Biochemist: Our starting design is a 64-residue minibinder against Mobile mystery protein A from Verrucomicrobiota.

The target sequence, possibly one domain, is: MQYKNIKALKQADATLKPWLALRDSDKPHKGFLRLIRKALNIPVAILAKKLKVSQQNVFNLERAECRQNITLKKLNEIAMAMDCMLIYAIVPQKGTLSSFVDSVAQKKAHHLLKKTEHTMELEGQANKLFKETKGLLKERVKDGSLKNIWNHE

The binder starts as: MSDGERERKEEEYKELLKQNQDIYENTDDDDEEASRMMDYLTRRLKEVEKYFTMEEGYDITDRL

A model of the two together, with the target as the first chain:
Amino acid sequence: MQYKNIKALKQADATLKPWLALRDSDKPHKGFLRLIRKALNIPVAILAKKLKVSQQNVFNLERAECRQNITLKKLNEIAMAMDCMLIYAIVPQKGTLSSFVDSVAQKKAHHLLKKTEHTMELEGQANKLFKETKGLLKERVKDGSLKNIWNHE
Amino acid sequence: MSDGERERKEEEYKELLKQNQDIYENTDDDDEEASRMMDYLTRRLKEVEKYFTMEEGYDITDRL
């Protein structure tokens, strides 16, 4: 059970790895469709004709991209009309999926130990035992032996 | 529809397209007044487009 969970997480992180650098890249203010249309100097009327839509529809589609109010299918169709293709990814907001899981599991383990902290308040050994116990609890949270990372308690 | 009425509709179509394009190219996406005006112009354009085929619309816009 623990082994399966770690394998899937690592494989997802490997798949996402090439995409993580794009998370912090600058994105065009008025969207990629307008950026590409302008860069290729495609007249709006020509693009409208290729897409079988009116000229104002081209502008409204570019506005829809900026508002994230456009389907992936439609966005890719427009990109292909300009001899481009849509690529996209979903990535963790920070770090990797593994680092997110570790962070949440560590916070949960810490919270569980704080509820019993006063029974473990011995000098430096309490601090060492706390760290070791937190590590063990973190691993049990990650493998589902305790409440999972999405459970409030 | 008469030839005079059609010429008037063509001119109206070109004018509305030019206004819409000018707003689009010269305003930011978060300009709410500009967005409302573009929505209005889109509605006006849809009404005028009823008098033309898609091909006729392309021919009109090619001359802009």
């Amino acid at each position: 059970m623990q082994y399966k969970n770690i394998k899937a997480l690592k494989q997802a992180d490997a798949t996402l790895k090439p995409w993580l650098a794009l998370r912090d890249s600058d994105k065009p203010h008025k969207g990629f469709l307008r950026l590409i249309r302008k860069a290729l100097n495609i007249p709006v009327a020509i693009l409208a004709k290729k897409l079988k839509v009116s000229q104002q529809n081209v502008f409204n589609l570019e506005r829809a991209e900026c508002r994230q109010n456009i389907t992936l299918k439609k966005l890719n169709e427009i990109a292909m009309a300009m001899d481009c293709m849509l690529i996209y990814a979903i990535v963790p907001q920070k770090g990797t999926l593994s680092s997110f899981v570790d962070s949440v599991a560590q916070k949960k383990a810490h919270h569980l130990l704080k509820k019993t902290e006063h029974t473990m308040e011995l000098e430096g050994q309490a601090n060492k035992l706390f760290k070791e116990t937190k590590g063990l609890l973190k691993e049990r949270v990650k493998d589902g032996s305790l409440k999972n990372i999405w459970n409030h308690e | 529809m008469s030839d005079g009425e059609r010429e008037r509709k063509e001119e109206e179509y070109k004018e509305l397209l030019k206004q819409n394009q000018d707003i689009y190219e010269n305003t930011d996406d978060d300009d709410e007044e500009a967005s409302r005006m573009m929505d209005y112009l889109t509605r006006r354009l849809k009404e005028v487009e009823k008098y033309f085929t898609m091909e006729e619309g392309y021919d009109i816009t090619d001359r802009l």

How does it sit?

Structural biologist: All structures and binding outcomes here are computed predictions, not measurements. On binder helix 1, Q21 and Y24 rest against target F59, and E25 forms salt bridges with target R34 and K38. Helix 2 runs along target Q56, N60, R63 and R67, while Y58 on helix 3 lies against target A48 and K49.

Biochemist: What do D29P and M38L do in the first round?

Structural biologist: Predicted affinity is much higher, making this the current lead. In the binder's loop, P29 leans on target K30, whereas aspartate touched target C66. L38 lies against target R63, as methionine did. Proline may stiffen the loop, but neither edit can be credited alone.

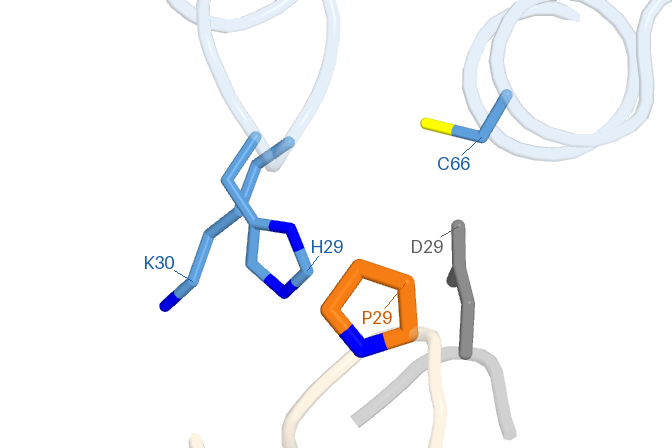
D29P near target H29, K30 and C66, with the old side chain gray, the new one orange and target residues blue. These views use one predicted model apiece and draw its polar contacts as dashes; the text follows the consensus of the predictions, so the two can differ.

Biochemist: Building on that, what about Y13S and S35E?

Structural biologist: The pair is predicted to be very damaging. Position 13 loses a marginal touch with target S54. E35 replaces serine's side-chain hydrogen bond to target R63 with salt bridges to target R63 and R67. That looks favorable, so the contacts don't explain the drop.

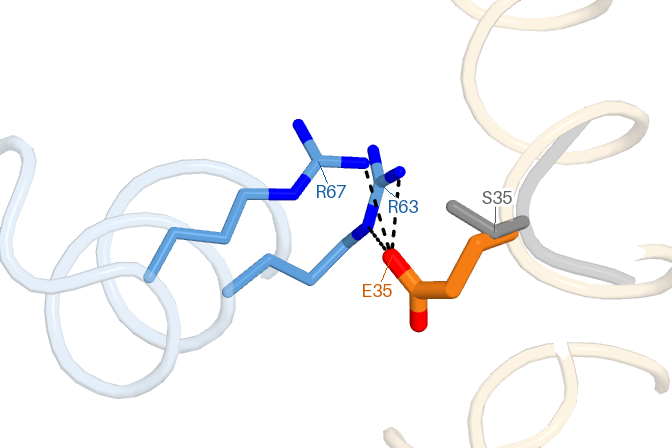
S35E beside target R63 and R67.

Biochemist: And S35H with L38M?

Structural biologist: Predicted affinity is far lower. H35 hydrogen-bonds to target R63 and R67, and the restored methionine still meets target R63. Undoing part of the earlier gain may contribute, as may histidine's bulk.

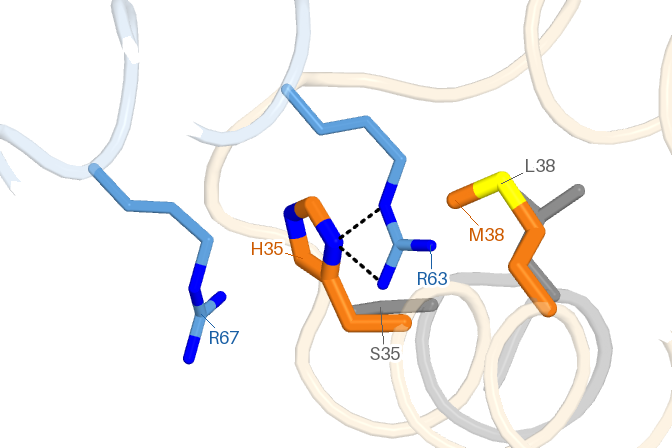
S35H and L38M with target R63 and R67.

Biochemist: How do L45M and Y58Q fare?

Structural biologist: They are predicted to be damaging. M45 touches target Q56, as leucine did. Q58 keeps tyrosine's contacts with target K49 and V53 but drops the hydrogen bond to target A48's backbone. Binder E49 also loses its bond to target S54.

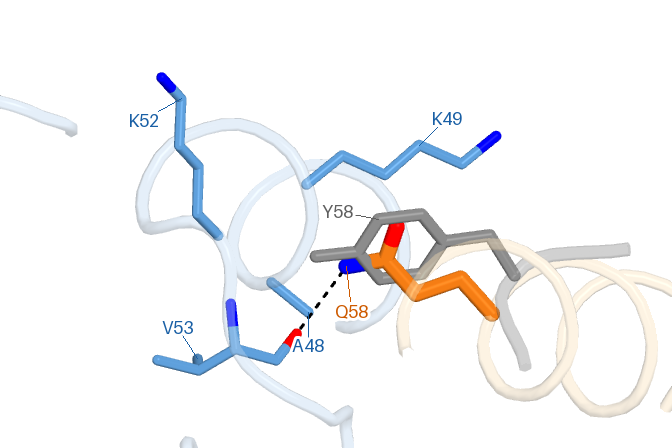
Y58Q among target A48, K49, K52 and V53.

Biochemist: Suppose Y58Q comes with S35N and T42A?

Structural biologist: Then predicted affinity is much lower. N35 preserves the bonds to target R63, but A42 lacks the hydroxyl that bonded to target N60, and Q58 only grazes target K49 and V53. Loosening two sites together is a plausible cause.

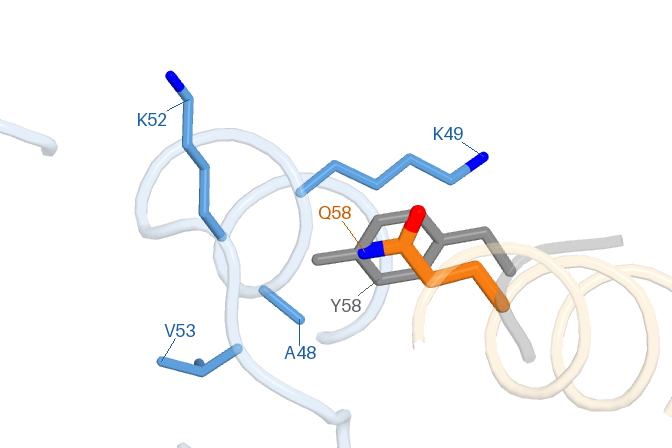
Y58Q near target A48, K49, K52 and V53.

Biochemist: What about Y13G and Y58W?

Structural biologist: Predicted affinity is lower. W58 adds contact with target K52 but loses the bond to target A48's backbone. G13 gives up a faint touch with target S54, and flexible glycine may weaken helix 1.

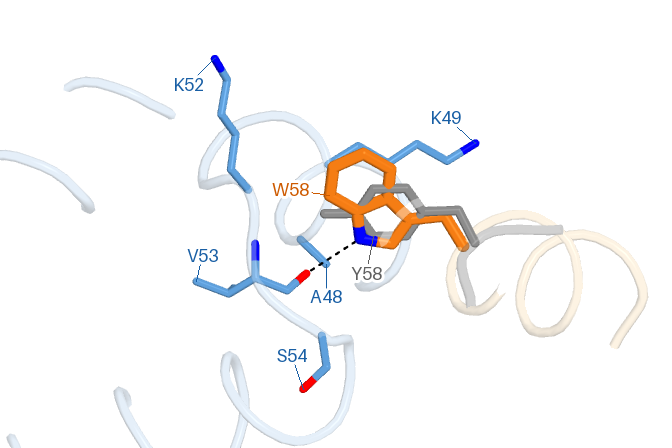
Y58W with target A48, K49, K52, V53 and S54.

Biochemist: And S35E paired with L45V?

Structural biologist: This round is predicted to be strongly damaging. E35 again bridges to target R63 and R67, and the shorter V45 still reaches target Q56. Elsewhere, links to target R37, V53 and S54 disappear, perhaps outweighing the new charge pairs.

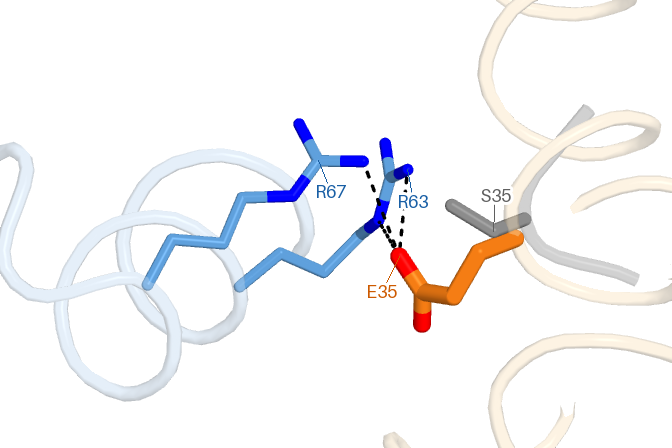
S35E next to target R63 and R67.

Biochemist: What follows from L17A, Q21R and L45S?

Structural biologist: Lower predicted affinity. Position 17 still skims target Q56, and R21 keeps glutamine's place against target F59. S45 trades leucine's packing against target Q56 for a hydrogen bond, possibly a poor exchange where water competes.

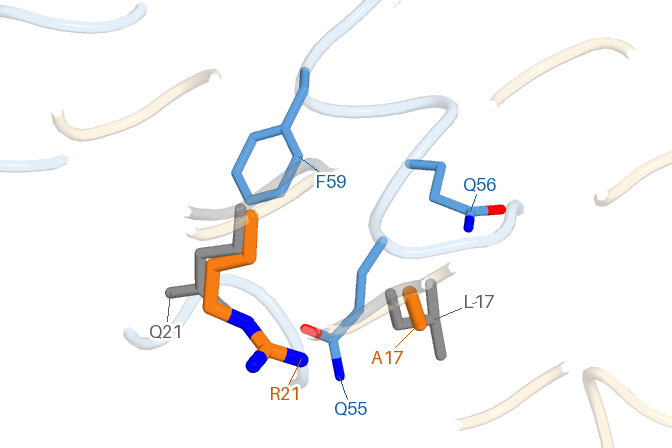
Q21R and L17A near target Q55, Q56 and F59.

Biochemist: How about L38W, K46V and E49Y?

Structural biologist: Together they are predicted to be severely damaging. The old residues met target R63, Q56 (faintly) and S54, respectively. The variant can't be placed reliably, so its contacts are unknown; two large aromatics might crowd this face of helix 2.

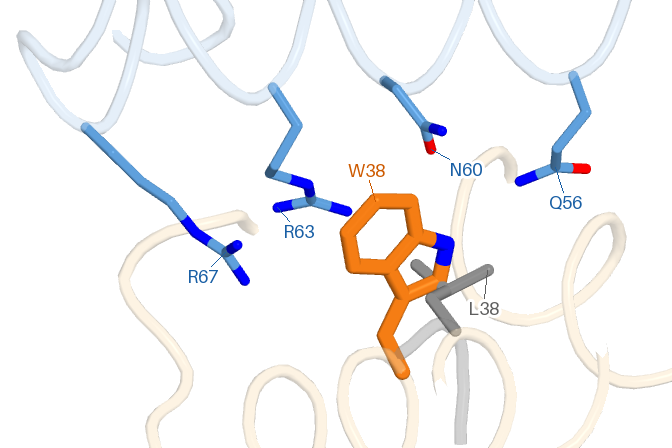
L38W with target Q56, N60, R63 and R67.

Biochemist: And L38F, M54L and Y58F?

Structural biologist: Predicted affinity ends up far lower. F38 extends its reach to target F59, and L54 to target K52 and S54. But F58, lacking a hydroxyl, loses the backbone bonds to target A48 and V53, and binder T42 loses its bond to target N60. Extra packing apparently doesn't compensate.

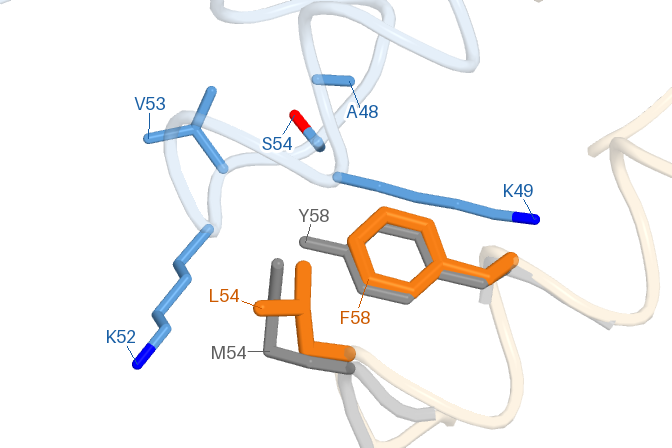
Y58F and M54L among target A48, K49, K52, V53 and S54.

Biochemist: What do E49D, Y58R and T61Y give?

Structural biologist: A design with lower predicted affinity. Y61 gains packing against target V44 and Q55, but the shorter D49 no longer bonds to target S54, and R58 loses tyrosine's bonds to the target backbone. Arginine's positive charge may also sit poorly beside target K49.

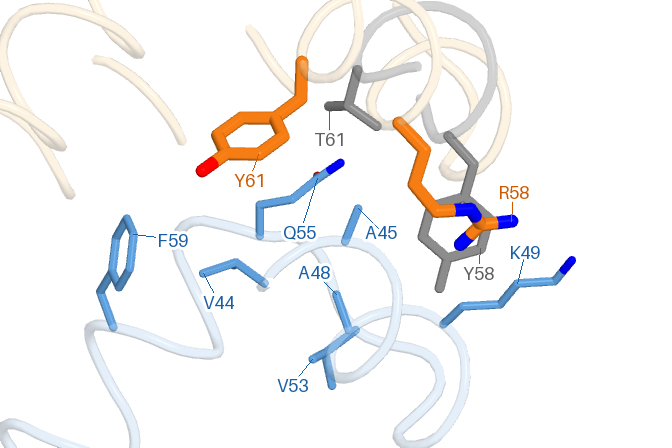
Y58R and T61Y near target V44, A48, K49, V53 and Q55.

Biochemist: What happens with S35R and L38K?

Structural biologist: They are predicted to be highly damaging. Both original residues contacted target R63; now no dependable binding arrangement emerges. Repulsion from the target's arginines is a reasonable inference.

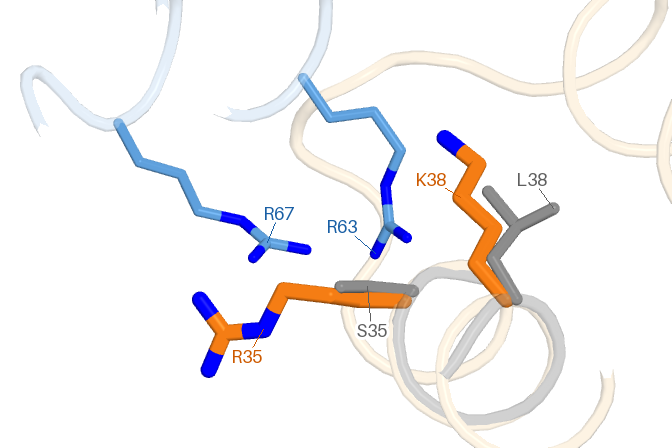
L38K and S35R, laid onto the earlier design's pose, beside target R63 and R67.

Biochemist: And T61I with D62W?

Structural biologist: Predicted affinity is lower than the current lead's. I61 settles against target A45 and Q55, where threonine made little contact. W62 touches target I46 but sacrifices aspartate's salt bridge to target K49, which may matter more.

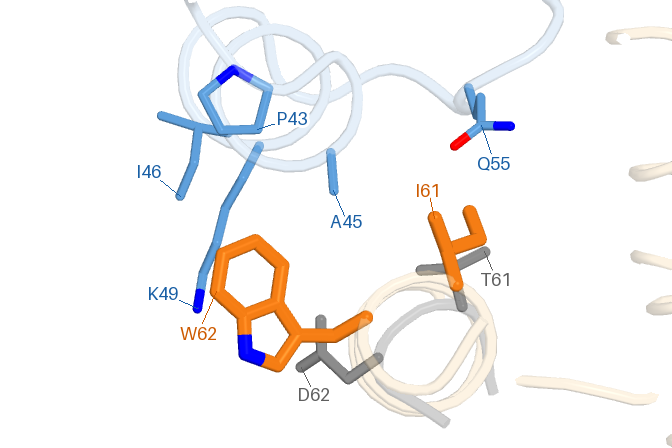
T61I and D62W with target A45, I46, K49 and Q55.

Biochemist: How do E25V and D39S do?

Structural biologist: Predicted affinity is sharply lower. Binder E25 paired with target R34, R37 and K38, and binder D39 with target R63. With both acids gone, the binder's placement becomes uncertain.

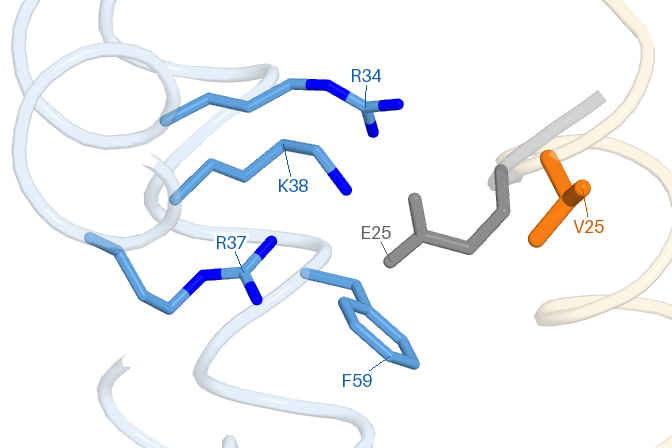
E25V near target R34, R37, K38 and F59.

Biochemist: And E25Q with D39L?

Structural biologist: That too is predicted to be very damaging, again without a trustworthy placement. Glutamine keeps glutamate's size but not its charge. Both rounds suggest that at least one of these acids is needed opposite the target's basic residues.

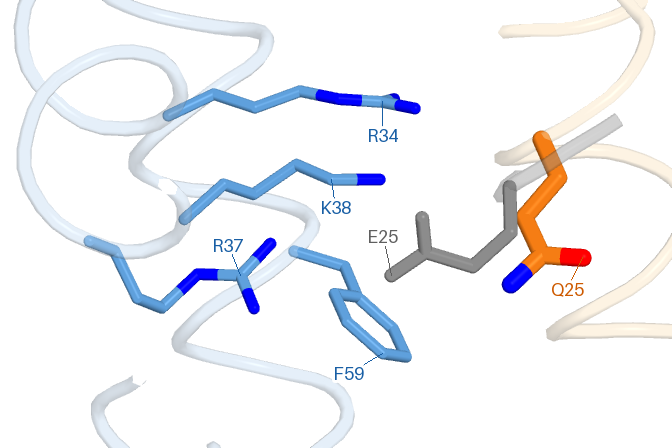
E25Q beside target R34, R37, K38 and F59.

Biochemist: What about L17A, G57V and Y58Q?

Structural biologist: The combination is predicted to be advantageous and becomes the current lead. A17 nestles against target Q56, which leucine only brushed, and binder N20 gains a hydrogen bond there. Q58 retains tyrosine's bonds to the backbone of target A48 and V53. V57 scarcely reaches target S54 but may steady helix 3 better than glycine, which had no stable contact. L17A and Y58Q both appeared in losing rounds, so context seems to matter.

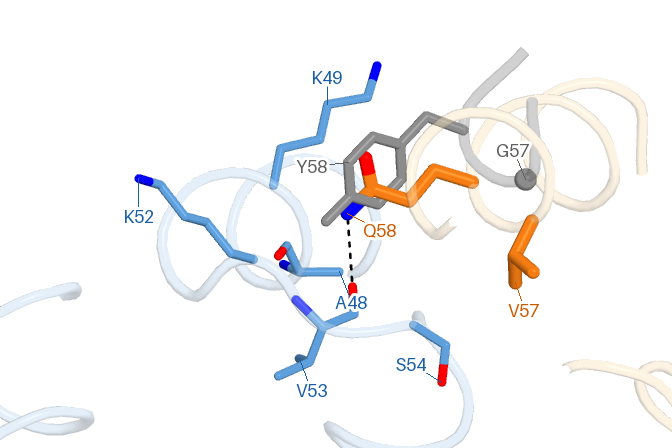
Y58Q and G57V among target A48, K49, K52, V53 and S54.

Biochemist: From there, what do Q21R, S35N and M54I do?

Structural biologist: They are predicted to be tolerated, with no clear gain, so the current lead stays. R21 still rests on target F59, and I54 on target V53 and S54. N35 adds a hydrogen bond to target R63, while binder T42 loses packing against target N60.

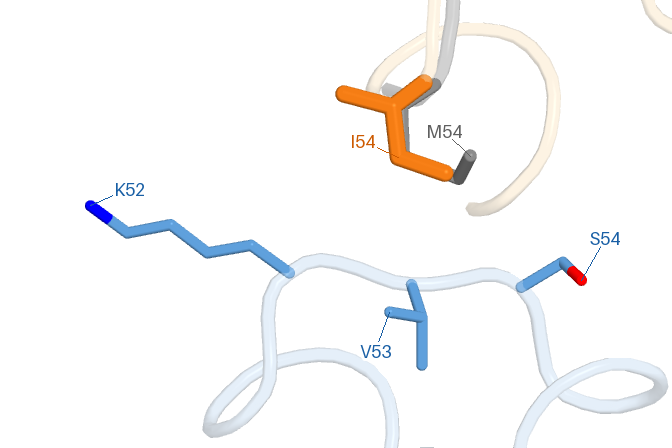
M54I beside target K52, V53 and S54.

Biochemist: And S35N with T61G?

Structural biologist: Predicted affinity is about level. N35 again adds a bond to target R63, while G61 holds target Q55 through a backbone hydrogen bond, suggesting threonine's side chain is dispensable. Binder T42 loses its hold on target N60 without evident net cost.

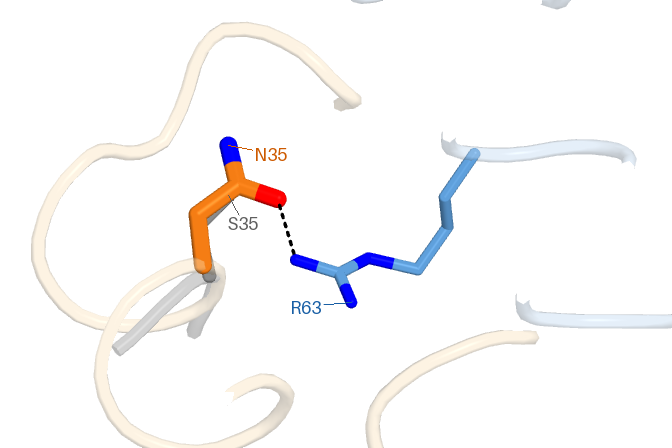
S35N next to target R63.

Biochemist: What about just S35N and M54I?

Structural biologist: Predicted affinity is essentially unchanged, and neither edit is kept. N35 makes its extra bond to target R63, and isoleucine covers target V53 and S54 as methionine did, so either hydrophobic side chain seems to serve.

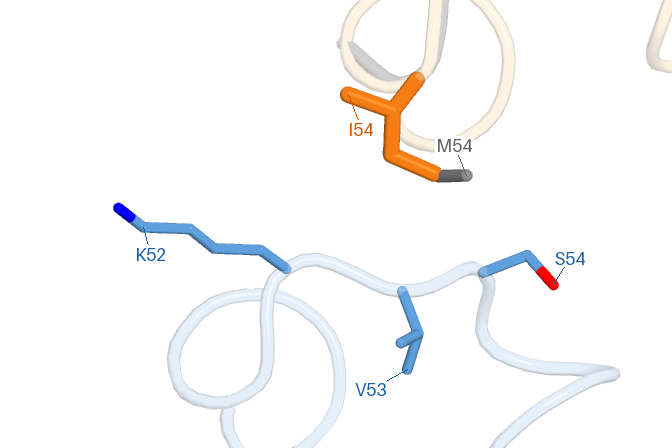
M54I with target K52, V53 and S54.

Biochemist: Which design comes out best overall?

Structural biologist: The one carrying L17A, D29P, M38L, G57V and Y58Q. Its modelled interface is confident, and its predicted affinity is much higher than the starting design's.

Its sequence is: MSDGERERKEEEYKELAKQNQDIYENTDPDDEEASRMLDYLTRRLKEVEKYFTMEEVQDITDRL

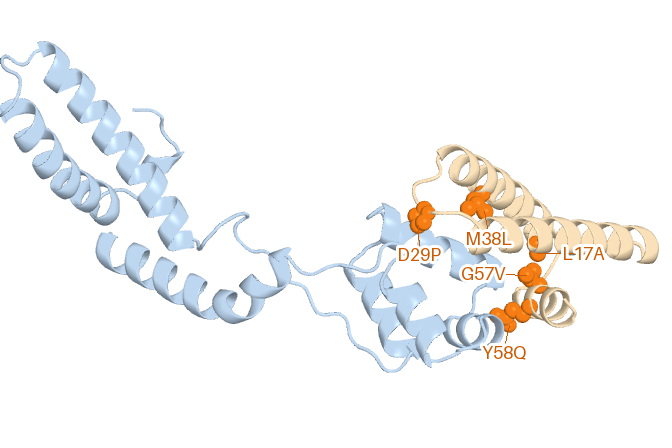
The final complex, target pale blue and binder pale orange, with side chains that differ from the start as orange spheres.

Biochemist: So what does this target want from a binder?

Structural biologist: The predictions favor acids facing its basic residues: binder E25 opposite target R34 and K38, D39 opposite target R63 and R67, and D62 opposite target K49. For packing, they favor binder Q21 and aromatic Y24 over target F59, leucine at 38 against target R63, and A17 and L45 around target Q56. They also favor proline in the loop at 29, methionine or isoleucine at 54, and valine at 57 beside a residue at 58 that hydrogen-bonds to the target backbone. Binder T42 and E49 add polar links to target N60 and S54, and position 35 suits small, neutral serine or asparagine.

They disfavor removing the acids at 25 and 39 together, charged or bulky residues at 35, lysine or aromatics at 38, and giving up the backbone bonds at 58 for more packing. Because the edits always came in groups, each single-position preference remains an inference.